# Substitutions in a minibinder against a Bacillales CBS domain-containing protein

The target was a CBS domain-containing protein from Bacillales.

Target sequence: MTTALEKELISRVRSAPVIAASGTCREALWVMFQHPESKCIVVCNPENEPLGLLMSERFFLIATGRLGIGLFYRETVVNYMNRLPLIADISTPLESLRNDAMNRLEMYRNDCVVVSRSGKFVGVLYVSDLLR

Starting binder: MEKAIEIIEEAIKETGAFESFKYLIKLLARANKEEFLELLEDIGEVFENPENPKLTDEQREGKIKVGRVAKRAYEELKKQ

Predicted complex (target, then binder):
């Protein structure tokens, strides 16, 4: 039973880059440019527990919308991350997770879902993969 | 700075397009000289060492070329 539930999510889970909470926006920006195929990066503590989510497109819009990049570069990612992303355990039933994802506020409805196992970061789900 | 942007933009076009690279050009276009030098240095550092296994060989080589162009532009602009 537990193995069957995990199989539904595991097959859909993607890797995503991780950054520490002490990470600077400079570091995050260049991780995003290094991984252009990824829609996001996840902020984790040293125990590999997810603390927040940075969607790449939203982050680029913030970075390019400032008058100068110098101050932005020195700020930490925790100042910009979504602190309340949808975090789902790997054993969460797929249909339950679909409902939770679609019930998010409109501005976050297309955000990646962070996947955990016993509170530790495993990967992410793109909404398109979740709905497939 | 304008010439450097044009050279980098052309190199990006030759290597295929990642959607995110439009934001890189926007950052360069808005930068003052100090910020521009910082961005060029970062492009050189990051793009010449593409350790992303999901890239095709063509994409990887293209990123390396962009990094080399940025390093050259950095050295030329630094002299002034």
């Amino acid at each position: 039973m537990t193995t069957a539930l995990e199989k539904e999510l595991i097959s859909r889970v993607r890797s995503a880059p991780v950054i520490a909470a002490s990470g600077t926006c400079r570091e995050a920006l260049w991780v995003m440019f290094q991984h252009p195929e990824s829609k996001c990066i996840v902020v984790c503590n040293p125990e590999n527990e997810p603390l927040g989510l940075l969607m790449s497109e939203r982050f680029f819009l913030i970075a390019t919308g400032r008058l100068g990049i110098g101050l932005f570069y020195r700020e930490t990612v925790v100042n910009y991350m979504n602190r309340l992303p949808l975090i789902a355990d790997i054993s969460t039933p797929l249909e339950s997770l679909r409902n939770d994802a679609m019930n998010r506020l409109e501005m976050y409805r297309n955000d990646c879902v962070v996947v955990s196992r016993s509170g530790k970061f495993v990967g992410v789900l793109y909404v398109s993969d979740l709905l497939r | 700075m304008e010439k450097a942007i044009e050279i980098i933009e052309e190199a990006i076009k030759e290597t295929g397009a990642f959607e995110s690279f439009k934001y890189l050009i926007k950052l360069l276009a808005r930068a003052n000289k100090e910020e521009f030098l910082e961005l060029l240095e970062d492009i050189g550092e990051v793009f010449e060492n593409p350790e992303n296994p999901k890239l095709t060989d063509e994409q990887r080589e293209g990123k390396i070329k962009v990094g080399r162009v940025a390093k050259r532009a950095y050295e030329e602009l630094k002299k002034q």

All structures and binding outcomes here were predicted, and none was checked by experiment.

## Round 1: Glu35Lys/Lys63Glu

Glu35Lys/Lys63Glu sent computed binding far below that of the starting design, which remained the template for further substitutions. Binder Glu35 had rested against target Gly68 and Ile69, hydrogen bonding to the latter's backbone, while binder Lys63 had bonded to the backbone of target Phe33 and Gln34. Reversing the charges also swapped hydrogen-bond acceptors and donors, which may have spoiled either site, but no reliable complex was predicted.

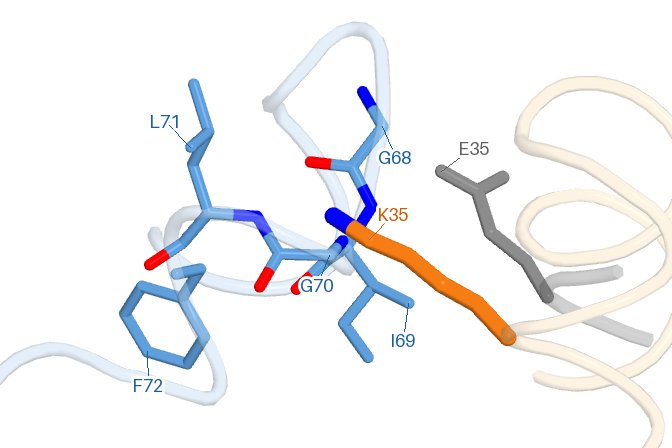
Glu35Lys overlaid on the earlier pose near target Gly68 and Ile69, with the old side chain gray, the new one orange and target residues blue. Only one of the repeated predictions is pictured each time, with dashes for its possible hydrogen bonds; only those that persist from model to model count as bonds in the text.

## Round 2: Ala17Asn/Ser20Arg/Ala73Leu

With Ala17Asn/Ser20Arg/Ala73Leu, computed binding went down sharply, and the binder could not be placed with confidence. Ser20 had touched target Phe33 and Phe60, whereas neither alanine had a steady contact. The contacts did not reveal which substitution was responsible.

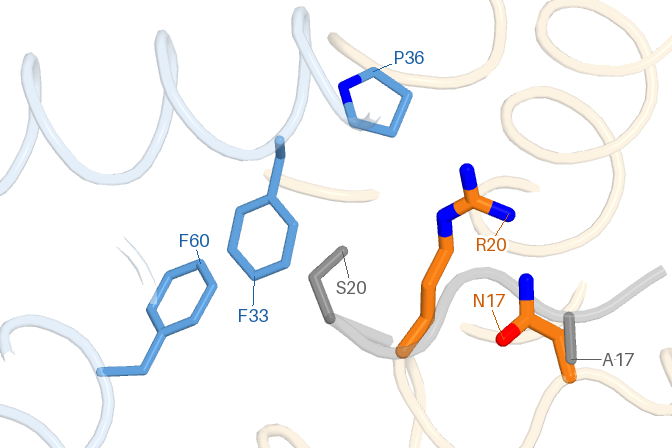
Ser20Arg and Ala17Asn with target Phe33, Pro36 and Phe60.

## Round 3: Ser20Arg/Ile43Met/Lys65Arg

With Ser20Arg/Ile43Met/Lys65Arg, computed binding went up, and this variant became the template. Arg20 kept serine's contacts with target Phe33 and Phe60, added Pro36, and hydrogen bonded to the backbone of Met32, His35 and Ser38. Met43 lay against target Trp30 as isoleucine had, and position 65 stayed out of the interface. Elsewhere, binder Leu27 picked up target Leu29, while binder Tyr23 lost target Leu61.

Arginine seemed the likeliest contributor, since its long side chain can donate hydrogen bonds to carbonyls exposed where a helix ends. It was never tested alone, however, and round 2 showed that it did not guarantee a gain.

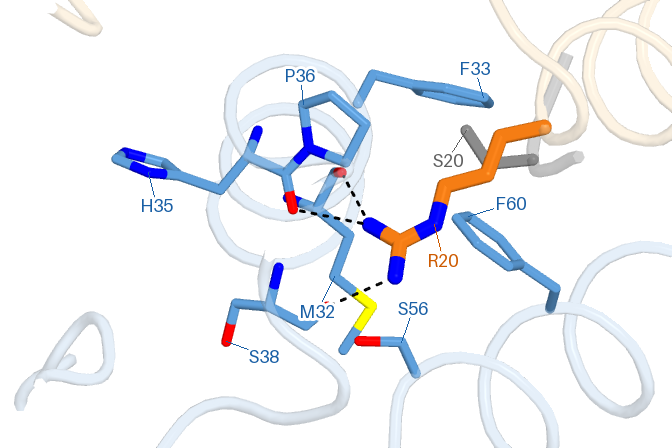
Ser20Arg among target Met32, Phe33, His35, Pro36, Ser38 and Phe60.

## Round 4: Glu35Arg/Glu38Asp

Glu35Arg/Glu38Asp brought computed binding down steeply and left no trustworthy pose. Glu35 had bonded to the backbone of target Ile69 and Gly70, and Glu38 had formed salt bridges with target Arg26 and Arg74. Like lysine in round 1, arginine cannot accept hydrogen bonds from backbone amides. Aspartate kept the charge at 38 but may have lacked the reach.

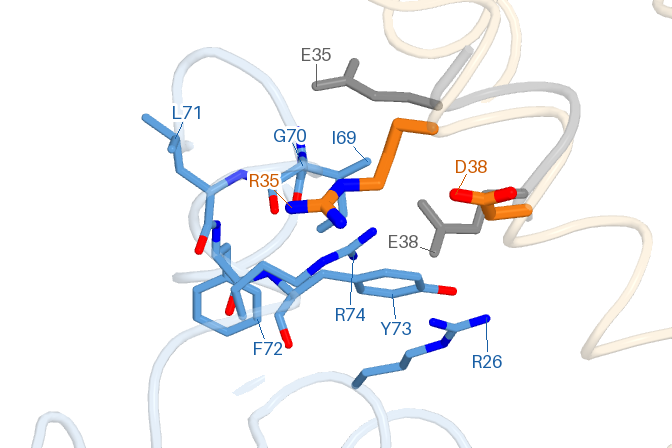
Glu35Arg/Glu38Asp overlaid on the earlier pose, with target Arg26, Ile69, Gly70, Tyr73 and Arg74.

## Round 5: Arg20Tyr/Met43Arg

After Arg20Tyr/Met43Arg, computed binding fell a long way, with no dependable complex to inspect. Tyrosine probably could not reproduce Arg20's bonds to the target backbone. Arginine at 43 also put a charge where methionine had offered target Trp30 a nonpolar surface, so either change could have hurt.

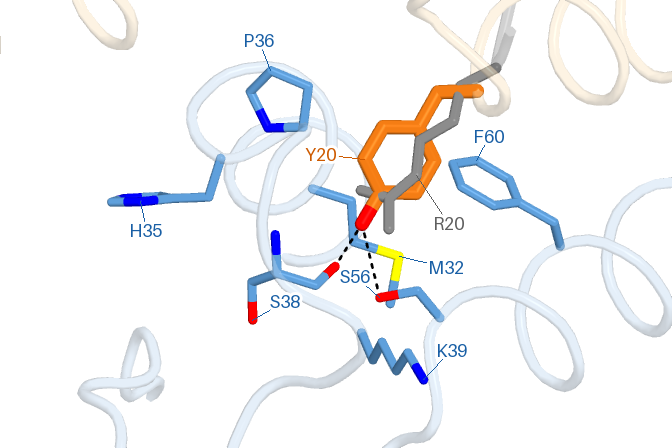
Arg20Tyr with target Met32, His35, Pro36, Ser38 and Phe60.

## Round 6: Lys26Asn/Asn52Arg

Lys26Asn/Asn52Arg produced a large drop in computed binding. The shorter Asn26 lost lysine's contact with target Thr64. In the binder loop, Asn52 had hydrogen bonded to target His35, Glu37 and the Gln34 backbone, but Arg52 only grazed Gln34, Pro36 and Glu37. Arginine may have been too long for that site despite the nearby negative charge. Binder Phe18, Arg20 and Tyr23 also lost some packing.

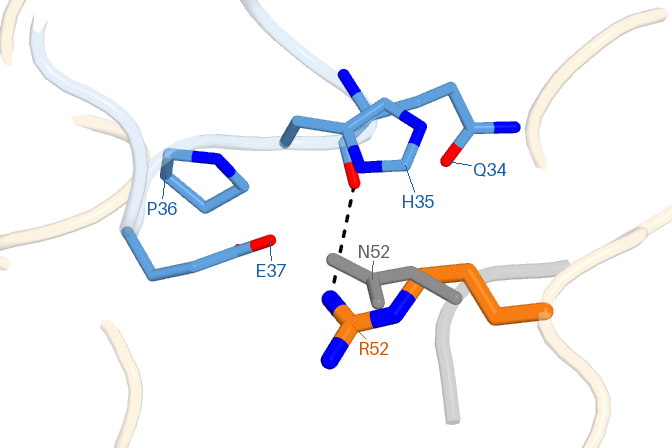
Asn52Arg beside target Gln34, His35, Pro36 and Glu37.

## Round 7: Tyr23Arg/Phe47Ser/Glu51Pro

Under Tyr23Arg/Phe47Ser/Glu51Pro, computed binding went far down and the pose became uncertain. Tyr23 had hydrogen bonded to target Glu57 and leaned on Phe60 and Thr64, while binder Phe47 had covered target Trp30 and Phe33. Removing both rings plausibly cost hydrophobic packing. Glu51 had hardly touched the target, though proline could have reshaped its loop.

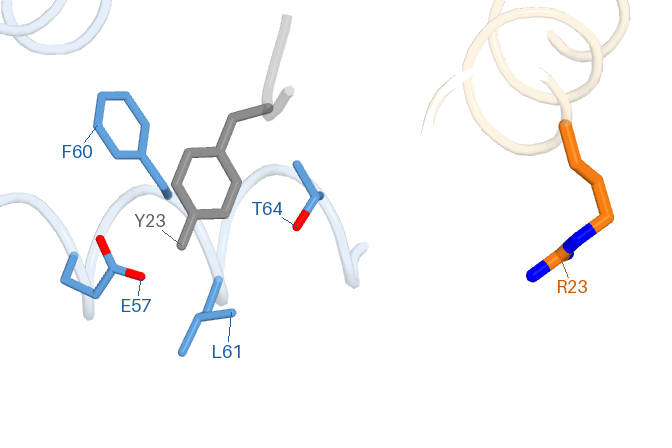
Tyr23Arg overlaid on the earlier pose, with target Glu57, Phe60, Leu61 and Thr64.

## Round 8: Leu39Ile/Lys54Arg

Leu39Ile/Lys54Arg lowered computed binding, so the round 3 template stayed. Arg54 reproduced lysine's hydrogen bond to target Ser15 and its contact with Glu37. The visible difference was at binder position 39, which switched from target Tyr73 to Trp30. Isoleucine branches closer to the backbone and may have fitted less well, though its effect was not isolated.

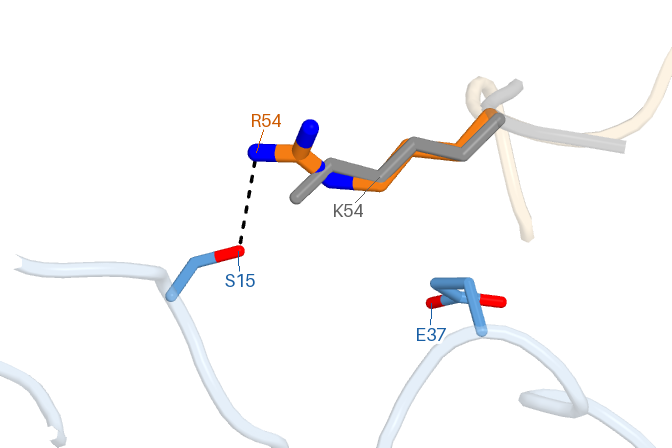
Lys54Arg with target Ser15 and Glu37.

## Round 9: Leu24Val/Lys54Leu

For Leu24Val/Lys54Leu, computed binding dropped heavily, and no convincing pose emerged. Leu24 had sat against target Trp30 and Phe33, rings that the shorter valine might not reach. Leucine at 54 had no side-chain donor to replace lysine's bond to target Ser15.

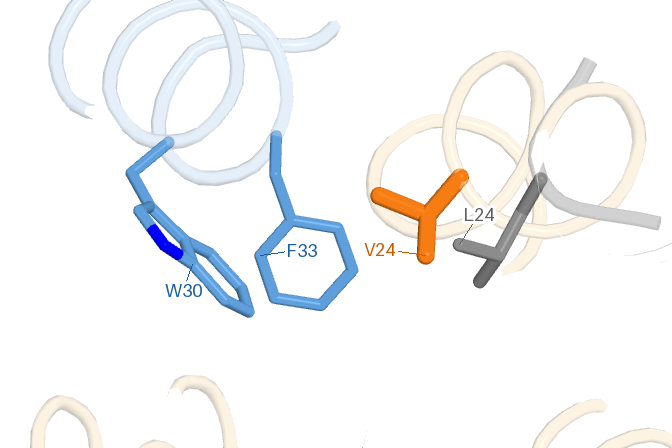
Leu24Val with target Trp30 and Phe33.

## Round 10: Val46Ile/Lys63Met

Val46Ile/Lys63Met raised computed binding, and both substitutions were carried into the template. Ile46 met target Trp30 and Gln34 as valine had, perhaps filling the space better with its extra carbon. Lys63 by now only brushed target Gln34, and Met63 brushed both Phe33 and Gln34.

Binder Phe21 gained packing against target Phe33, as did binder Arg30 against target Thr64, although binder Glu38 lost its salt bridge to target Arg74. Snugger packing could explain the gain, but neither substitution could be credited alone.

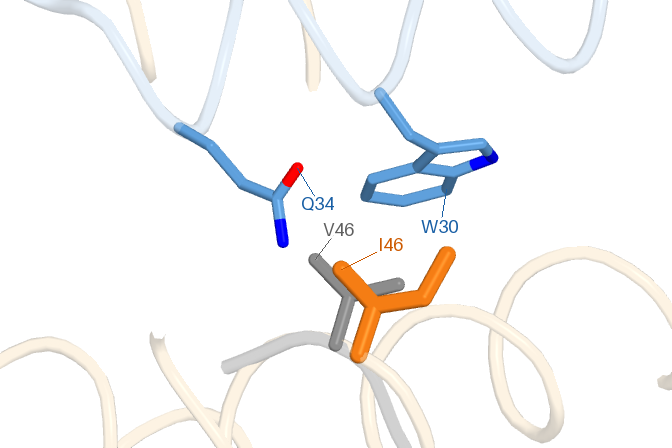
Val46Ile with target Trp30 and Gln34.

## Round 11: Phe36Ala/Met43Ile

Phe36Ala/Met43Ile left computed binding about level and was not kept. Position 36 had no steady target contact either way, and isoleucine at 43 still met target Trp30. The Phe21 and Arg30 packing from round 10 disappeared, possibly offset by the return of the Glu38 salt bridge and a contact between binder Leu39 and target Ile69.

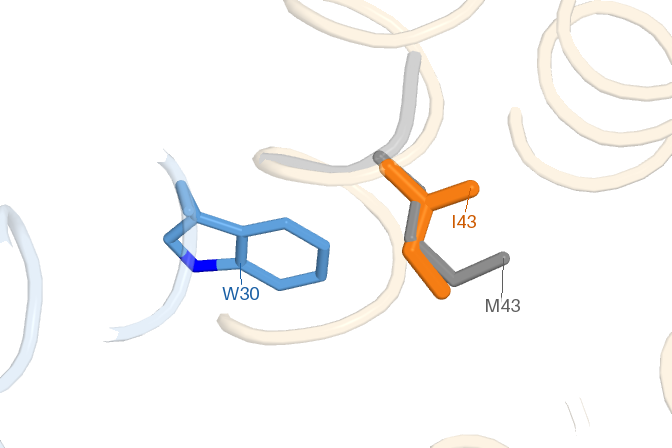
Met43Ile beside target Trp30.

## Round 12: Leu24Gly/Ala31Ser

Following Leu24Gly/Ala31Ser, computed binding went down markedly and the binder shifted on the target. Gly24 made a backbone hydrogen bond to target Thr64 in place of leucine's packing against Trp30 and Phe33. Position 31 traded a faint touch on target Ile69 for one on Thr64. Binder Phe18 and Phe21 found new contacts, but Arg20 lost its bonds to target Met32 and His35. Glycine probably removed a hydrophobic anchor and may have loosened the helix.

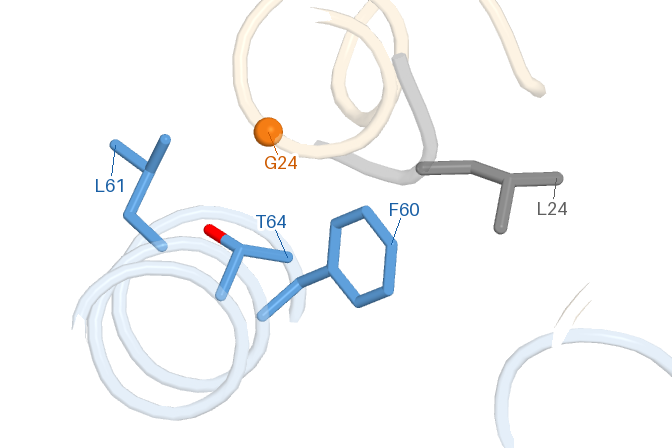
Leu24Gly with the old binder overlaid on the new pose, near target Phe60, Leu61 and Thr64.

## Round 13: Leu27Gln/Asn52His

Leu27Gln/Asn52His cut computed binding severely, leaving the binder without a reliable placement. Leu27 had nestled among target Leu29, Phe33, Ala63, Thr64 and Ile69, a largely nonpolar patch likely to suit glutamine's amide poorly. Histidine might also have disturbed Asn52's hydrogen bonds.

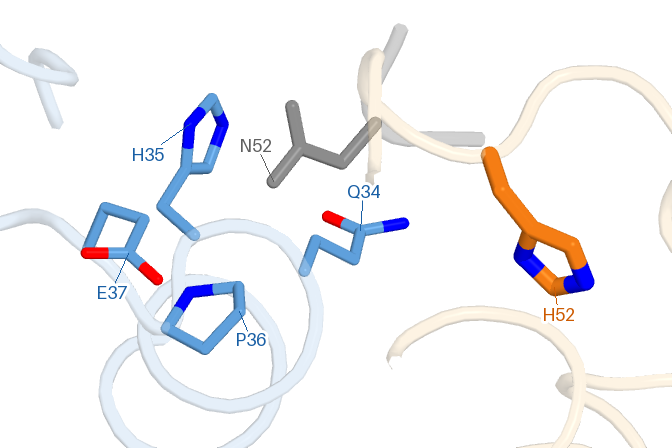
Asn52His with target Gln34, His35, Pro36 and Glu37.

## Round 14: Arg20Asn/Asn52His

With Arg20Asn/Asn52His, computed binding ended far below the template's. His52 retained asparagine's hydrogen-bond partners, whereas Asn20 still touched target Phe33 and Phe60 but lost all of arginine's backbone bonds. Binder Tyr23, Arg30 and Lys54 also lost contacts. This pointed to the shortened side chain at 20 as the likelier cause.

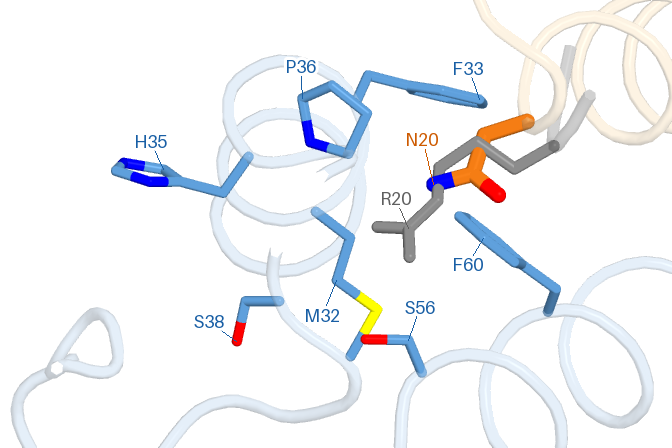
Arg20Asn among target Met32, Phe33, His35, Ser38 and Phe60.

## Round 15: Glu38Phe/Leu39Val/Met43Trp

Glu38Phe/Leu39Val/Met43Trp drove computed binding sharply down. Phe38 kept glutamate's contact with target Tyr73, but Val39 only skimmed that ring, where leucine had packed. Trp43 gave up methionine's contact with target Trp30, and binder Leu24 lost Trp30 too, while binder Arg30 lost some of its hold on the target. The added bulk may have kept the helices from seating properly.

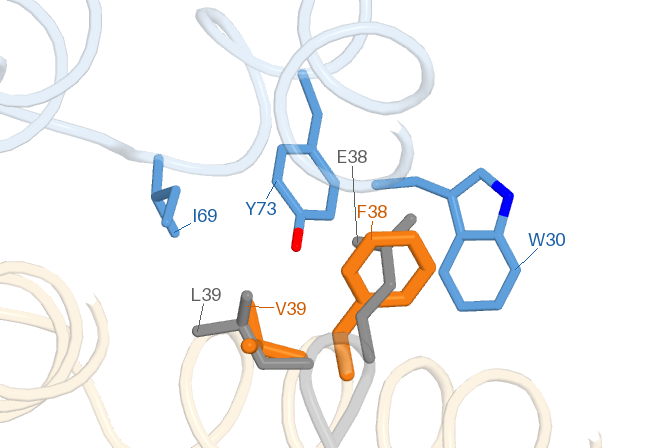
Leu39Val and Glu38Phe with target Trp30, Ile69 and Tyr73.

## Round 16: Leu39Thr/Ile46Asn

The result of Leu39Thr/Ile46Asn was a steep fall in computed binding. Leu39 had packed against target Tyr73, and Ile46 against target Trp30 and Gln34, but their replacements made only glancing contact. Binder Asp42 also lost its hydrogen bond to target Tyr73. The more polar side chains apparently covered these aromatic surfaces poorly.

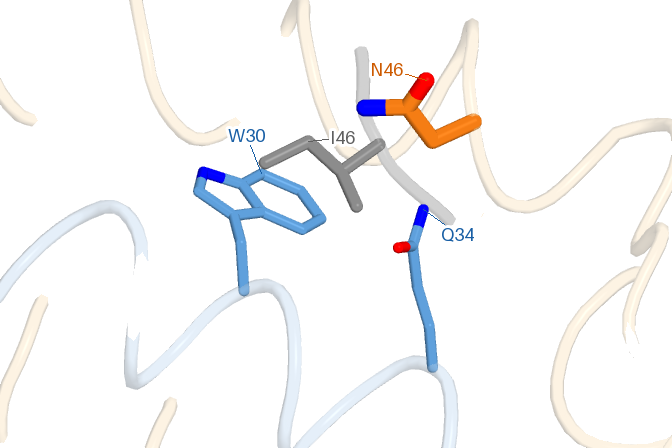
Ile46Asn with target Trp30 and Gln34.

## Round 17: Phe47Ile/Asn52Ser

Phe47Ile/Asn52Ser took computed binding down by a wide margin. Ile47 held on to target Trp30 but no longer reached Phe33. Ser52 still touched target His35 and bonded to Glu37, but lost the hydrogen bonds to His35 and the Gln34 backbone. Each smaller residue seemed to do only part of its predecessor's job.

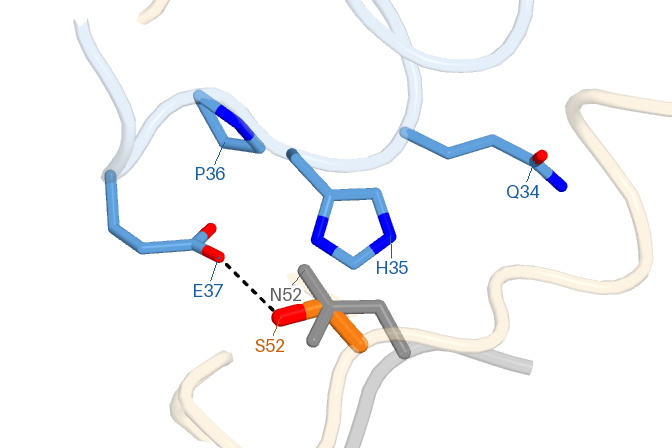
Asn52Ser beside target Gln34, His35, Pro36 and Glu37.

## Round 18: Arg30Leu/Glu38Tyr/Asp42Leu

After Arg30Leu/Glu38Tyr/Asp42Leu, computed binding plunged and no credible pose remained. Binder Arg30 had bonded to the backbone of target Thr64, Gly65 and Arg66. Asp42 had formed a salt bridge with target Arg26 and hydrogen bonds with Trp30 and Tyr73. Leucine side chains can make none of these bonds, which probably mattered, although tyrosine at 38 could also have crowded target Tyr73.

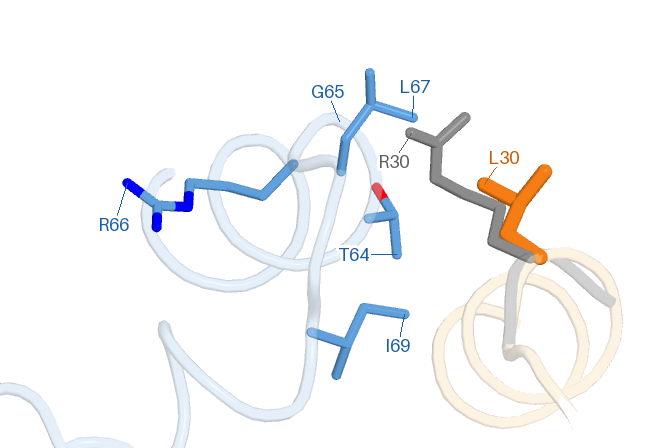
Arg30Leu overlaid on the earlier pose, with target Thr64, Gly65 and Arg66.

## The final design and what the target wants

The best design was the round 10 template, carrying Ser20Arg/Ile43Met/Val46Ile/Lys63Met/Lys65Arg. Its computed binding was far above that of the start, and its interface was predicted with confidence.

Final binder: MEKAIEIIEEAIKETGAFERFKYLIKLLARANKEEFLELLEDMGEIFENPENPKLTDEQREGMIRVGRVAKRAYEELKKQ

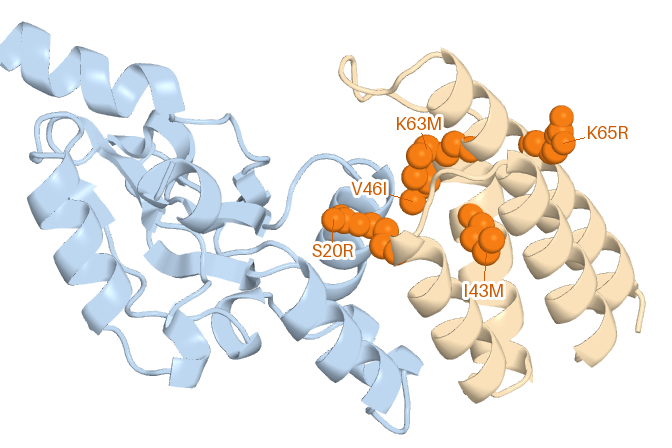
The final complex, with the target pale blue, the binder pale orange and side chains that differ from the start as orange spheres.

Because substitutions always came in groups, preferences at single positions remained inferences. The predictions favored a hydrophobic center over target Trp30 and Phe33, built from binder Leu24, Leu27, Ile46, Phe47 and either methionine or isoleucine at 43. Beside it, binder Tyr23 covered target Phe60 and binder Leu39 met target Tyr73.

Around that center, they favored polar side chains of suitable reach. These were arginines at binder positions 20 and 30 donating hydrogen bonds to the target backbone, glutamate at 35 accepting them, and aspartate at 42 pairing with target Arg26. Binder Asn52 and Lys54 held the edge near target Glu37.

The predictions argued against shrinking the central hydrophobic residues or making them polar, adding bulky rings at 38 and 43, placing a positive charge at 35, and giving up the side chains that bonded to the target's exposed backbone.